# Designing a minibinder against plasmid stability protein StbB

The target is plasmid stability protein StbB from Gammaproteobacteria.

Target sequence: MKIIVAGIGGNVGKSTLAAHLLVPRMNDAKLLIVESINQDTKDLVDDFETVRGEKFRQIYLELVVNDDLVVDVGASNAEDFFAGLTSLNQGYDEVDFFLIPTVPGSKEQDESILTARMLAAMGVDKSKIQIVFNRVRRSVEEEFPVVLNAAKEFDCFIANPDCMVFENDIYADLAGLKMPLNEACVFAENSLNKLKTDLRKVAKFSEQYFRYARLLNVAKKAVNTSGQLDDAFRALFGEAEDAVK

Starting binder sequence: GKRLRISISSSNEREFPEIVELAIEIYRRVVREIRRTGGKRNQFDYLVYDREHNKFNAVLAFRREGRYHLIIRRRDLRTGEISVFFVRIEELN

Folding the sequences together gives this model.
């Protein structure tokens, strides 16, 4: 399965969803991160135009040759990426789904809707364009009326309220520890009691104290968080993963 | 009155002159509508019939970060063939 995580706006949690929702549930799919700010990477290659053309071609070739792939398109690259897809006859045919994260916020919801409408205008089928409601605090229906109304109005993308991920401080702690969520689940099962004991032995407010506090938060939340992501993945793609087994 | 830089991405380069003309027309409409609404509206949909070439253009137009963008689906009414154009319009000083 080949998925592009896309959005013209930033601060919607694309990298978190790619790393923790998608890759682990797609046979540890290859993850490609498309970064526009790394125009500084053109210091490693030819001029800017050559680098962009080559990077887009490389991404398209990865779509062709991999069975399972996640592409995380940075917001500042989204315009050039869509232009690249448009320059190829049916260039989006290799993509199974475009996932568009959104968060509670007027600007972010408008940008997610515009991203979906751009893909539809390019000719991407409705069934391939899915919203993921991210950083949900209470409910999708209360926090995302703009997206839900747009889904009815434009009828060109899927906005299923069950395709949602709760706001959770575990993701920041996982990033700080450089720890995958699946490792955190194993740690939670095997090491929680030892961690509680060791925390009592460290100097309060030391660097080690804050590290153990992060580990404790991760250990307490990892299993439930993983289950919530399982539910979101199932809502997005149905029972396809279970059928593989 | 502004000078414009127009960039077009498509698998169909034969029609770029026609797309440039359409893009300028849509740009002028978008600028007028943005001024009329005080900048509150920044997305627009147009259907434009090209009688000379017998083609329909469905256009999604929007302004974002100081640039104007058009996504044009152009259908040949004789063959049913569809071409897609991603257009960027930048005002030059």
């Amino acid at each position: 399965m080949k998925i592009i995580v896309a959005g013209i706006g930033g601060n919607v949690g694309k990298s978190t969803l790619a790393a923790h929702l998608l890759v682990p549930r797609m046979n540890d799919a290859k993850l490609l991160i498309v970064e526009s700010i790394n125009q500084d990477t053109k210091d490693l290659v030819d001029d800017f135009e050559t680098v962009r053309g080559e990077k887009f071609r490389q991404i398209y070739l990865e779509l062709v040759v991999n069975d399972d792939l996640v592409v995380d398109v940075g917001a500042s690259n989204a315009e050039d990426f869509f232009a690249g897809l448009t320059s190829l006859n049916q260039g989006y045919d290799e993509v199974d789904f475009f996932l568009i994260p959104t968060v509670p916020g007027s600007k972010e919801q408008d940008e997610s809707i515009l991203t979906a409408r751009m893909l539809a205008a390019m000719g991407v089928d409705k069934s391939k364009i899915q919203i993921v409601f991210n950083r949900v605090r209470r409910s999708v229906e209360e926090e995302f009326p703009v997206v839900l109304n747009a889904a009815k109005e434009f009828d060109c993308f899927i906005a299923n309220p069950d395709c949602m991920v709760f706001e959770n401080d575990i993701y920041a702690d996982l990033a700080g520890l450089k720890m995958p969520l699946n490792e955190a689940c194993v740690f939670a099962e095997n090491s929680l009691n030892k961690l509680k004991t060791d925390l009592r032995k460290v100097a309060k407010f030391s660097e080690q104290y804050f590290r153990y506090a992060r580990l404790l938060n991760v250990a307490k939340k990892a299993v439930n968080t993983s289950g919530q992501l399982d539910d979101a993945f199932r809502a997005l793609f149905g029972e396809a993963e279970d059928a593989v087994k | 009155g502004k000078r414009l830089r127009i960039s077009i991405s498509s698998s169909n380069e034969r029609e770029f002159p026609e797309i440039v003309e359409l893009a300028i027309e849509i740009y002028r409409r978008v600028v007028r509508e943005i001024r009329r609404t005080g900048g509150k509206r920044n997305q627009f949909d147009y259907l434009v019939y090209d009688r000379e070439h017998n083609k329909f253009n469905a256009v999604l137009a929007f302004r974002r970060e100081g640039r104007y963008h058009l996504i044009i689906r152009r259908r040949d009414l004789r063959t049913g063939e569809i071409s897609v154009f991603f257009v960027r319009i930048e005002e030059l000083n």

All structures and changes in binding described here are computed predictions, not measurements.

## Target E79 and the strand around E49

Problem 1. How does the binder's strand 4 mutation H69Y fare against the starting design?

Solution. It is predicted to fare better. Tyrosine, like histidine, packs on target E79 and hydrogen-bonds to it, and its longer reach may suit that carboxylate better. Elsewhere, binder S7 gains a hydrogen bond to target E49, while binder R88 loses its salt bridge to target D80. This variant becomes the parent sequence, on which trials build until one improves on it.

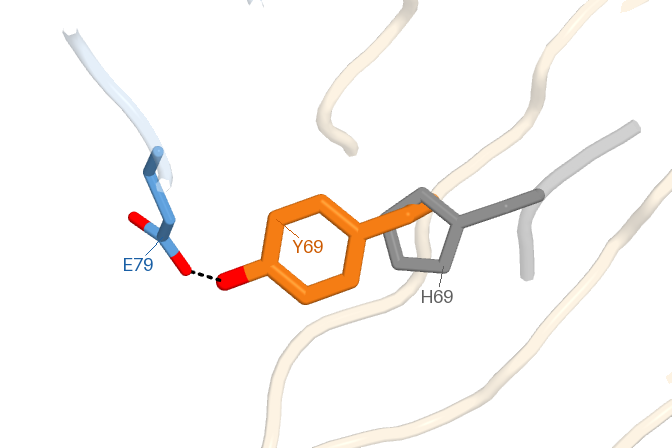
H69Y beside target E79, with the old side chain gray, the new one orange and target residues blue. In every panel, a dashed line is a polar contact in that particular model; some don't hold up in repeat predictions, and the text doesn't count them.

Problem 2. Could S7V, in strand 1, weaken the interaction?

Solution. Unlikely; predicted binding stays similar. Valine still touches target E49 but cannot make serine's side-chain hydrogen bond. A new salt bridge from binder R5 to E49 may compensate. The parent sequence stays.

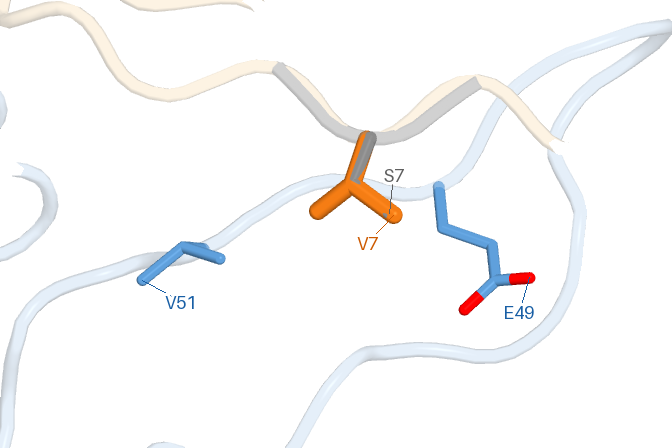
S7V with target E49 and V51.

Problem 3. Would one expect F16V/V20K/V84I to bind less well than the parent sequence?

Solution. No, comparable binding is expected. In binder helix 1, position 16 lets go of target F48 and T50, and position 20 of F48. In strand 5, isoleucine keeps valine's contacts with target T86 and M122. The helix contacts may therefore be dispensable. These mutations are not kept.

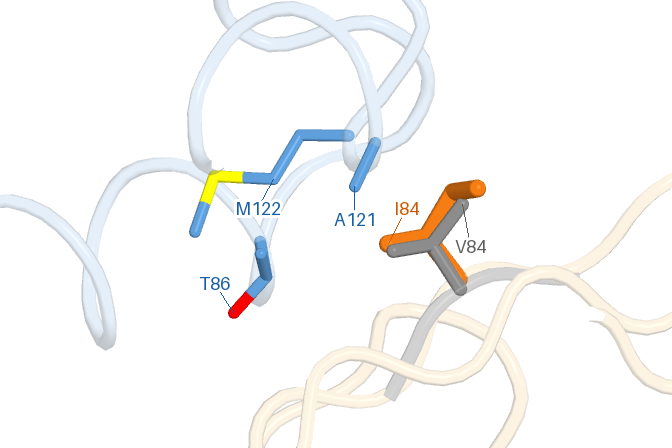
V84I with target T86, A121 and M122.

## The binder's sheet against the target's helices

Problem 4. Any binding penalty from I71L, in strand 4?

Solution. Yes, a penalty is predicted. Both side chains rest on target M118, A121 and M122, so the contacts do not explain it. Isoleucine's β-branched shape may suit the strand better, and it stays.

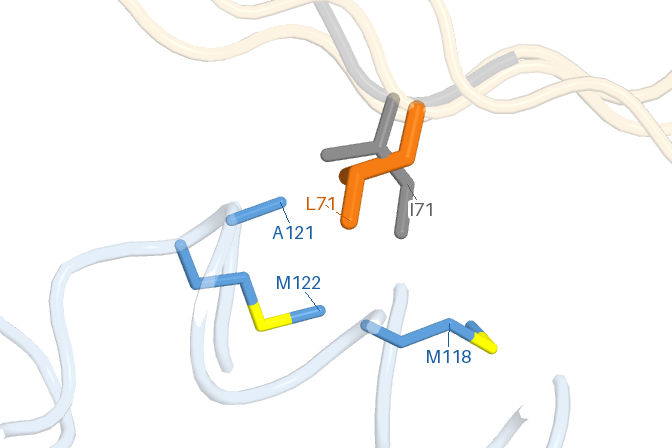
I71L with target M118, A121 and M122.

Problem 5. How does F86Y, in strand 5, compare with the parent sequence?

Solution. It is predicted to fare worse. Phenylalanine lies against target F82, A83, T86, M118 and M122, whereas tyrosine loses both methionines. Its hydroxyl is probably ill-suited to this largely nonpolar site. Binder I6 and S7 also lose contacts with the target strand. Phenylalanine stays.

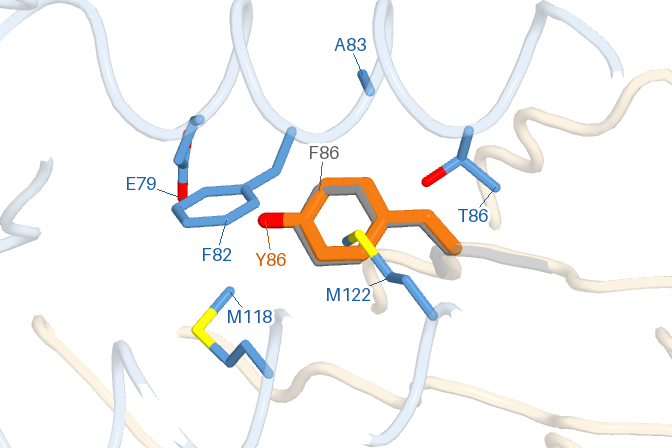
F86Y with target F82, A83, T86, M118 and M122.

Problem 6. Could L60P/I71L/F85H weaken the interaction?

Solution. Yes, the prediction is far worse, with no reliable placement of the binder. In the parent sequence, L60 covers target R117, M118 and A121, while F85 only grazes target T86. Proline lacks a backbone NH and could disrupt strand 3, but I71L is already unfavorable alone, and the blame cannot be divided. The variant is dropped.

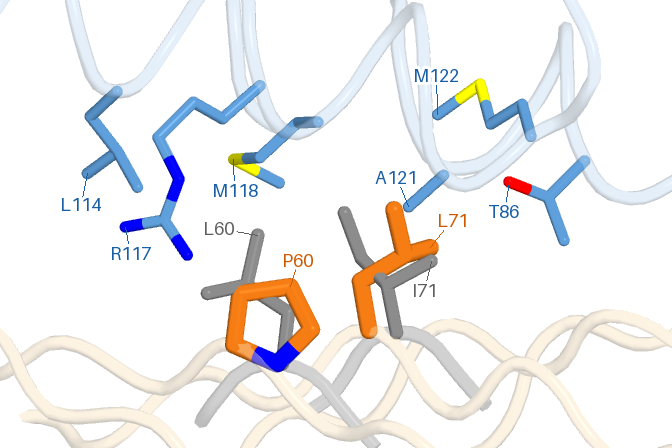
L60P and I71L with target R117, M118, A121 and M122.

Problem 7. Would one expect F16D/F62Y/R67K to bind less well?

Solution. Yes, weaker binding is expected. Aspartate at 16 gives up target F48 and T50, and lysine at 67 loses the salt bridge to target E79. In strand 3, tyrosine at 62 keeps target L114 and M118 and adds a hydrogen bond to E79, apparently too little to offset the losses. None is kept.

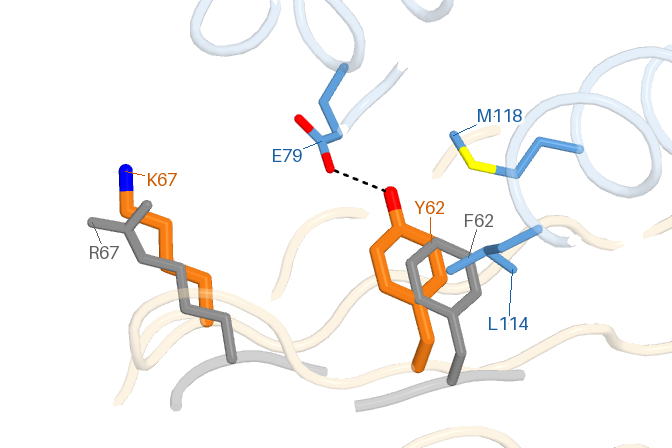
F62Y and R67K with target E79, L114 and M118.

Problem 8. Any binding penalty from R64S, in strand 3?

Solution. Yes, the model predicts one. Arginine packs on target I8, hydrogen-bonds to its backbone and forms a salt bridge with target E111. Serine, short and uncharged, makes no lasting contact, which likely explains the loss. Arginine stays.

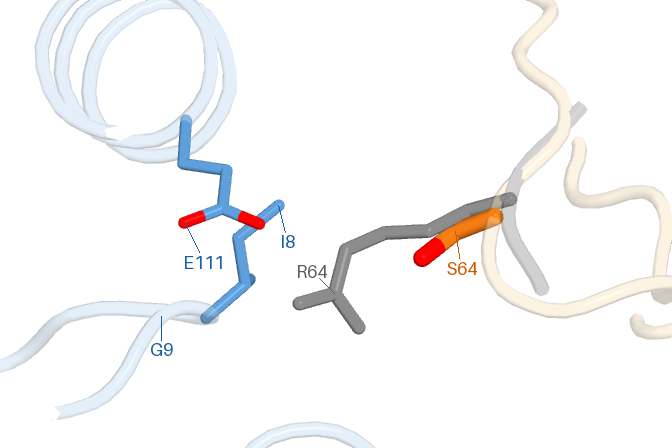
R64S with target I8, G9 and E111.

## Strand 1, its loop and the sheet face

Problem 9. How does I8K, in the binder's strand 1, fare against the parent sequence?

Solution. It is predicted to fare about equally. Isoleucine touches target F48 and pairs its backbone with target E49 and V51. Lysine merely brushes E49, and binder I6 and S7 lose contacts too. The contacts do not explain why this costs so little. The parent sequence stays.

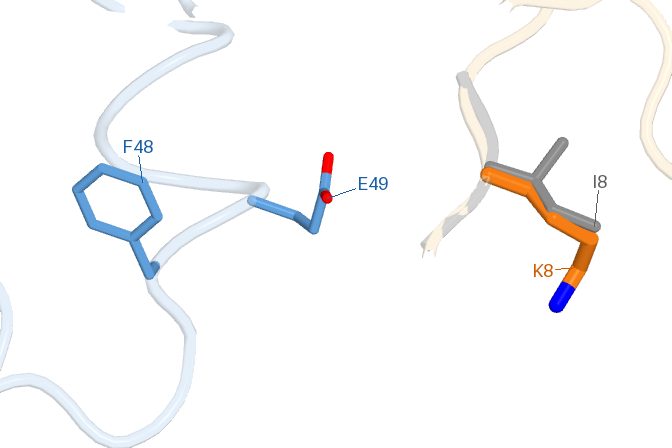
Binder I8K with target F48 and E49.

Problem 10. Could Q43D/F62K/Y69V weaken the interaction?

Solution. Yes, far weaker binding is predicted. Aspartate at 43 forms a salt bridge with target R117 but leaves target L114. Lysine at 62 bridges to target E79 but leaves target M118, and valine at 69 loses the hydrogen bond to E79. The new charge pairs seem a poor substitute for that packing and bonding, so the variant is dropped.

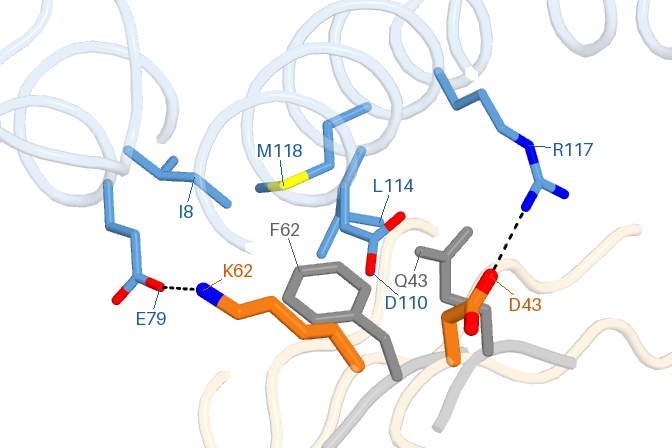
Q43D and F62K with target E79, L114, R117 and M118.

Problem 11. Would one expect L60I/Y69D/R88Y to bind less well?

Solution. Yes, much weaker binding is expected, and the binder finds no dependable position. Y69D puts a negative charge near target E79, while R88Y removes a positive partner of that glutamate. L60I reshapes a side chain lying on target R117, M118 and A121. Repulsion is a plausible cause, though no mutation is isolated. None is kept.

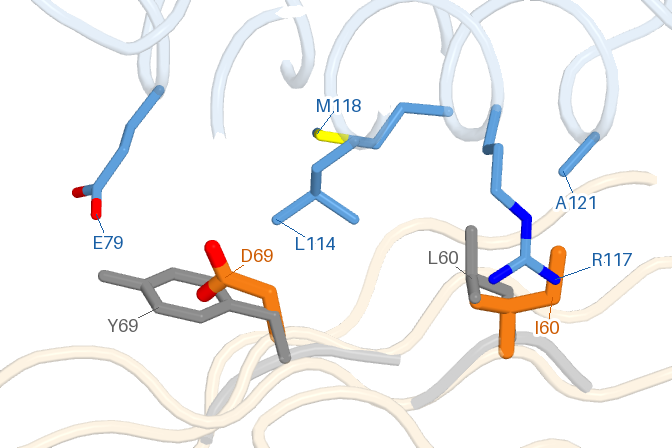
L60I and Y69D, laid onto the earlier design's pose, with target E79, R117, M118 and A121.

Problem 12. Any binding penalty from S11R, in the loop after strand 1?

Solution. Yes, a large one is predicted. Serine nestles against target L88 and N89 and makes a backbone-to-backbone hydrogen bond with target T86. Arginine retains only N89, suggesting that it is too bulky for this close approach. Serine stays.

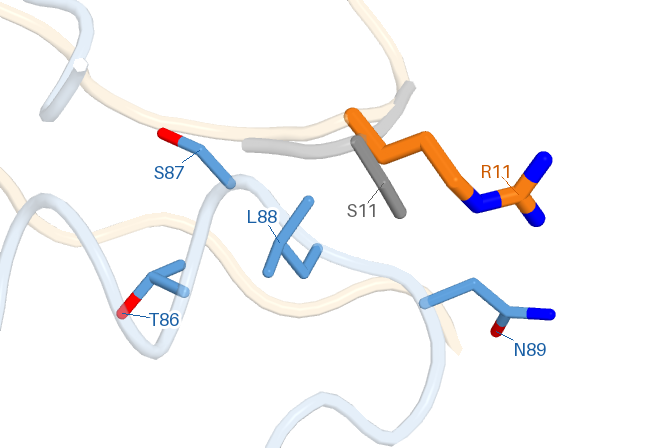
S11R with target T86, S87, L88 and N89.

## Around target L114, E79, F48 and M122

Problem 13. How does I24R/Q43V/N54G compare with the parent sequence?

Solution. It is predicted to fare better. In strand 2, valine at 43 keeps glutamine's contact with target L114 but gives up its hydrogen bond to target R117. Positions 24 (helix 1) and 54 (strand 3) make no stable target contact before or after. Valine may suit both the strand and the neighboring leucine, but the gain belongs to the trio, which is carried into the new parent sequence.

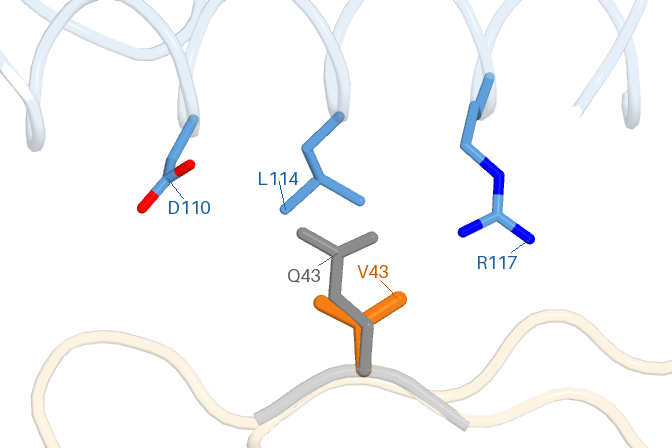
Q43V with target D110, L114 and R117.

Problem 14. Could S7H/S10K/Y69H weaken the interaction?

Solution. Yes, weakening is predicted. Positions 7 and 10 lose their faint contacts with target E49/V51 and T86/S87, respectively, and histidine at 69 only skims target E79. The binder shifts, and its backbone pairing with E49 breaks. This fits the preference for tyrosine in trial 1, though all three mutations may contribute. None is kept.

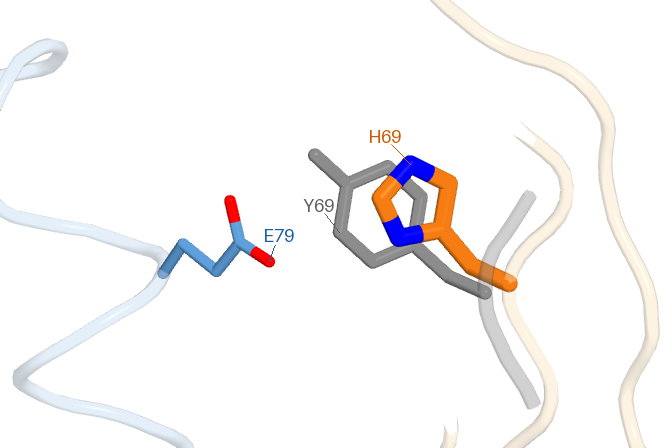
Y69H with target E79.

Problem 15. Would one expect R67K alone, in strand 4, to bind less well?

Solution. No, comparable binding is expected. The salt bridge to target E79 fades to a glancing contact, perhaps tolerated because binder Y69 and R88 also engage E79. This hints that the other mutations matter more in trial 7. The parent sequence stays.

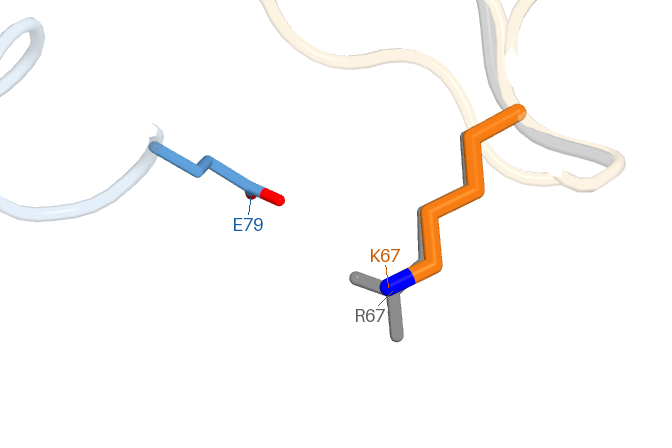
R67K with target E79.

Problem 16. Any binding penalty from L4D/I8V/R88F?

Solution. Yes, a penalty is predicted. In strand 1, position 4 loses a light touch on target D47, whose charge may repel aspartate, and position 8 loses its backbone bonds to target E49 and V51. In strand 5, phenylalanine at 88 touches target E79 but cannot form arginine's salt bridge. No single cause is isolated, and the variant is dropped.

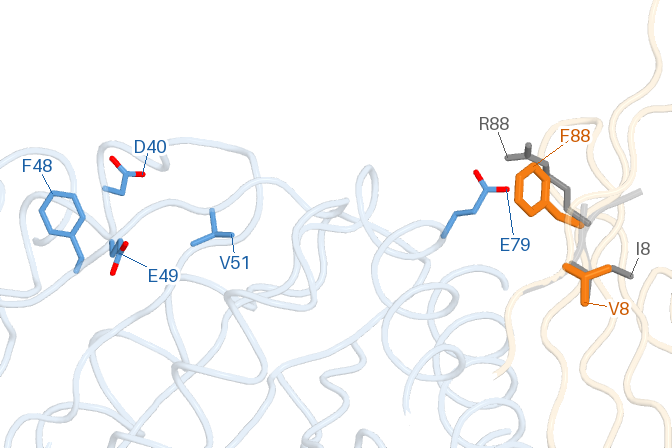
Binder I8V and R88F with target F48, E49, V51 and E79.

Problem 17. How does I6K, in strand 1, fare against the parent sequence?

Solution. It is predicted to fare far worse. Isoleucine packs on target F48 and pairs its backbone with target E49. Lysine does neither and only grazes target T86, as the binder shifts and its I8 also comes unpaired. A nonpolar side chain here probably helps align the strands. Isoleucine stays.

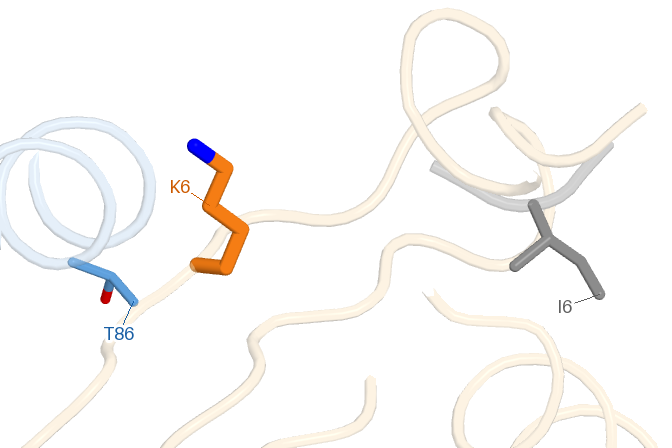
I6K with target T86, the old binder laid onto the new pose.

Problem 18. Could V84F, in strand 5, weaken the interaction?

Solution. Unlikely; predicted binding stays similar. Phenylalanine keeps target M122 and trades target T86 for A121 and G123, suggesting room for nonpolar side chains of different sizes. The parent sequence stays.

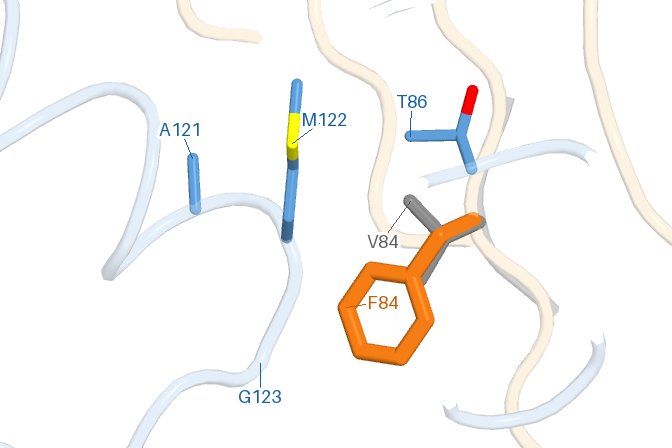
V84F with target T86, A121, M122 and G123.

## What this target wants from a binder

The best design comes from trial 13 and carries I24R/Q43V/N54G/H69Y. It is predicted to bind far better than the starting design, with a confidently modelled interface.

Final binder sequence: GKRLRISISSSNEREFPEIVELAREIYRRVVREIRRTGGKRNVFDYLVYDREHGKFNAVLAFRREGRYYLIIRRRDLRTGEISVFFVRIEELN

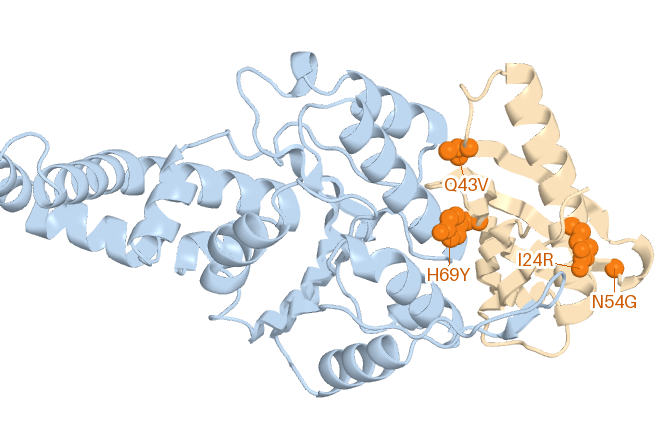
The final complex, with the target pale blue, the binder pale orange and the side chains that differ from the start as orange spheres.

The predictions favor a nonpolar sheet face against the target's helices. Binder L60, F62 and I71 cover target L114, M118, A121 and M122, while binder F86 sits on target F82, A83 and T86. Isoleucine is preferred to leucine at 71, and phenylalanine to tyrosine at 86. Position 84 accepts several nonpolar sizes, and valine at 43 belongs to a favorable combination.

Around this face, they favor tyrosine at 69 hydrogen-bonding to target E79, and arginine at 64 reaching target I8 and E111. Binder R67 and R88 also pair with E79, though lysine is tolerated at 67. Along the target strand, isoleucine at 6 against target F48 appears to matter more than the side chains at 7 and 8. Just beyond, a small serine at 11 lets the loop approach target T86.

The clearest things to avoid are lysine at 6, arginine at 11 and serine at 64. Proline in strand 3, negative charge beside target E79 and charged replacements on the nonpolar face also look unfavorable, although that evidence comes only from combined mutations.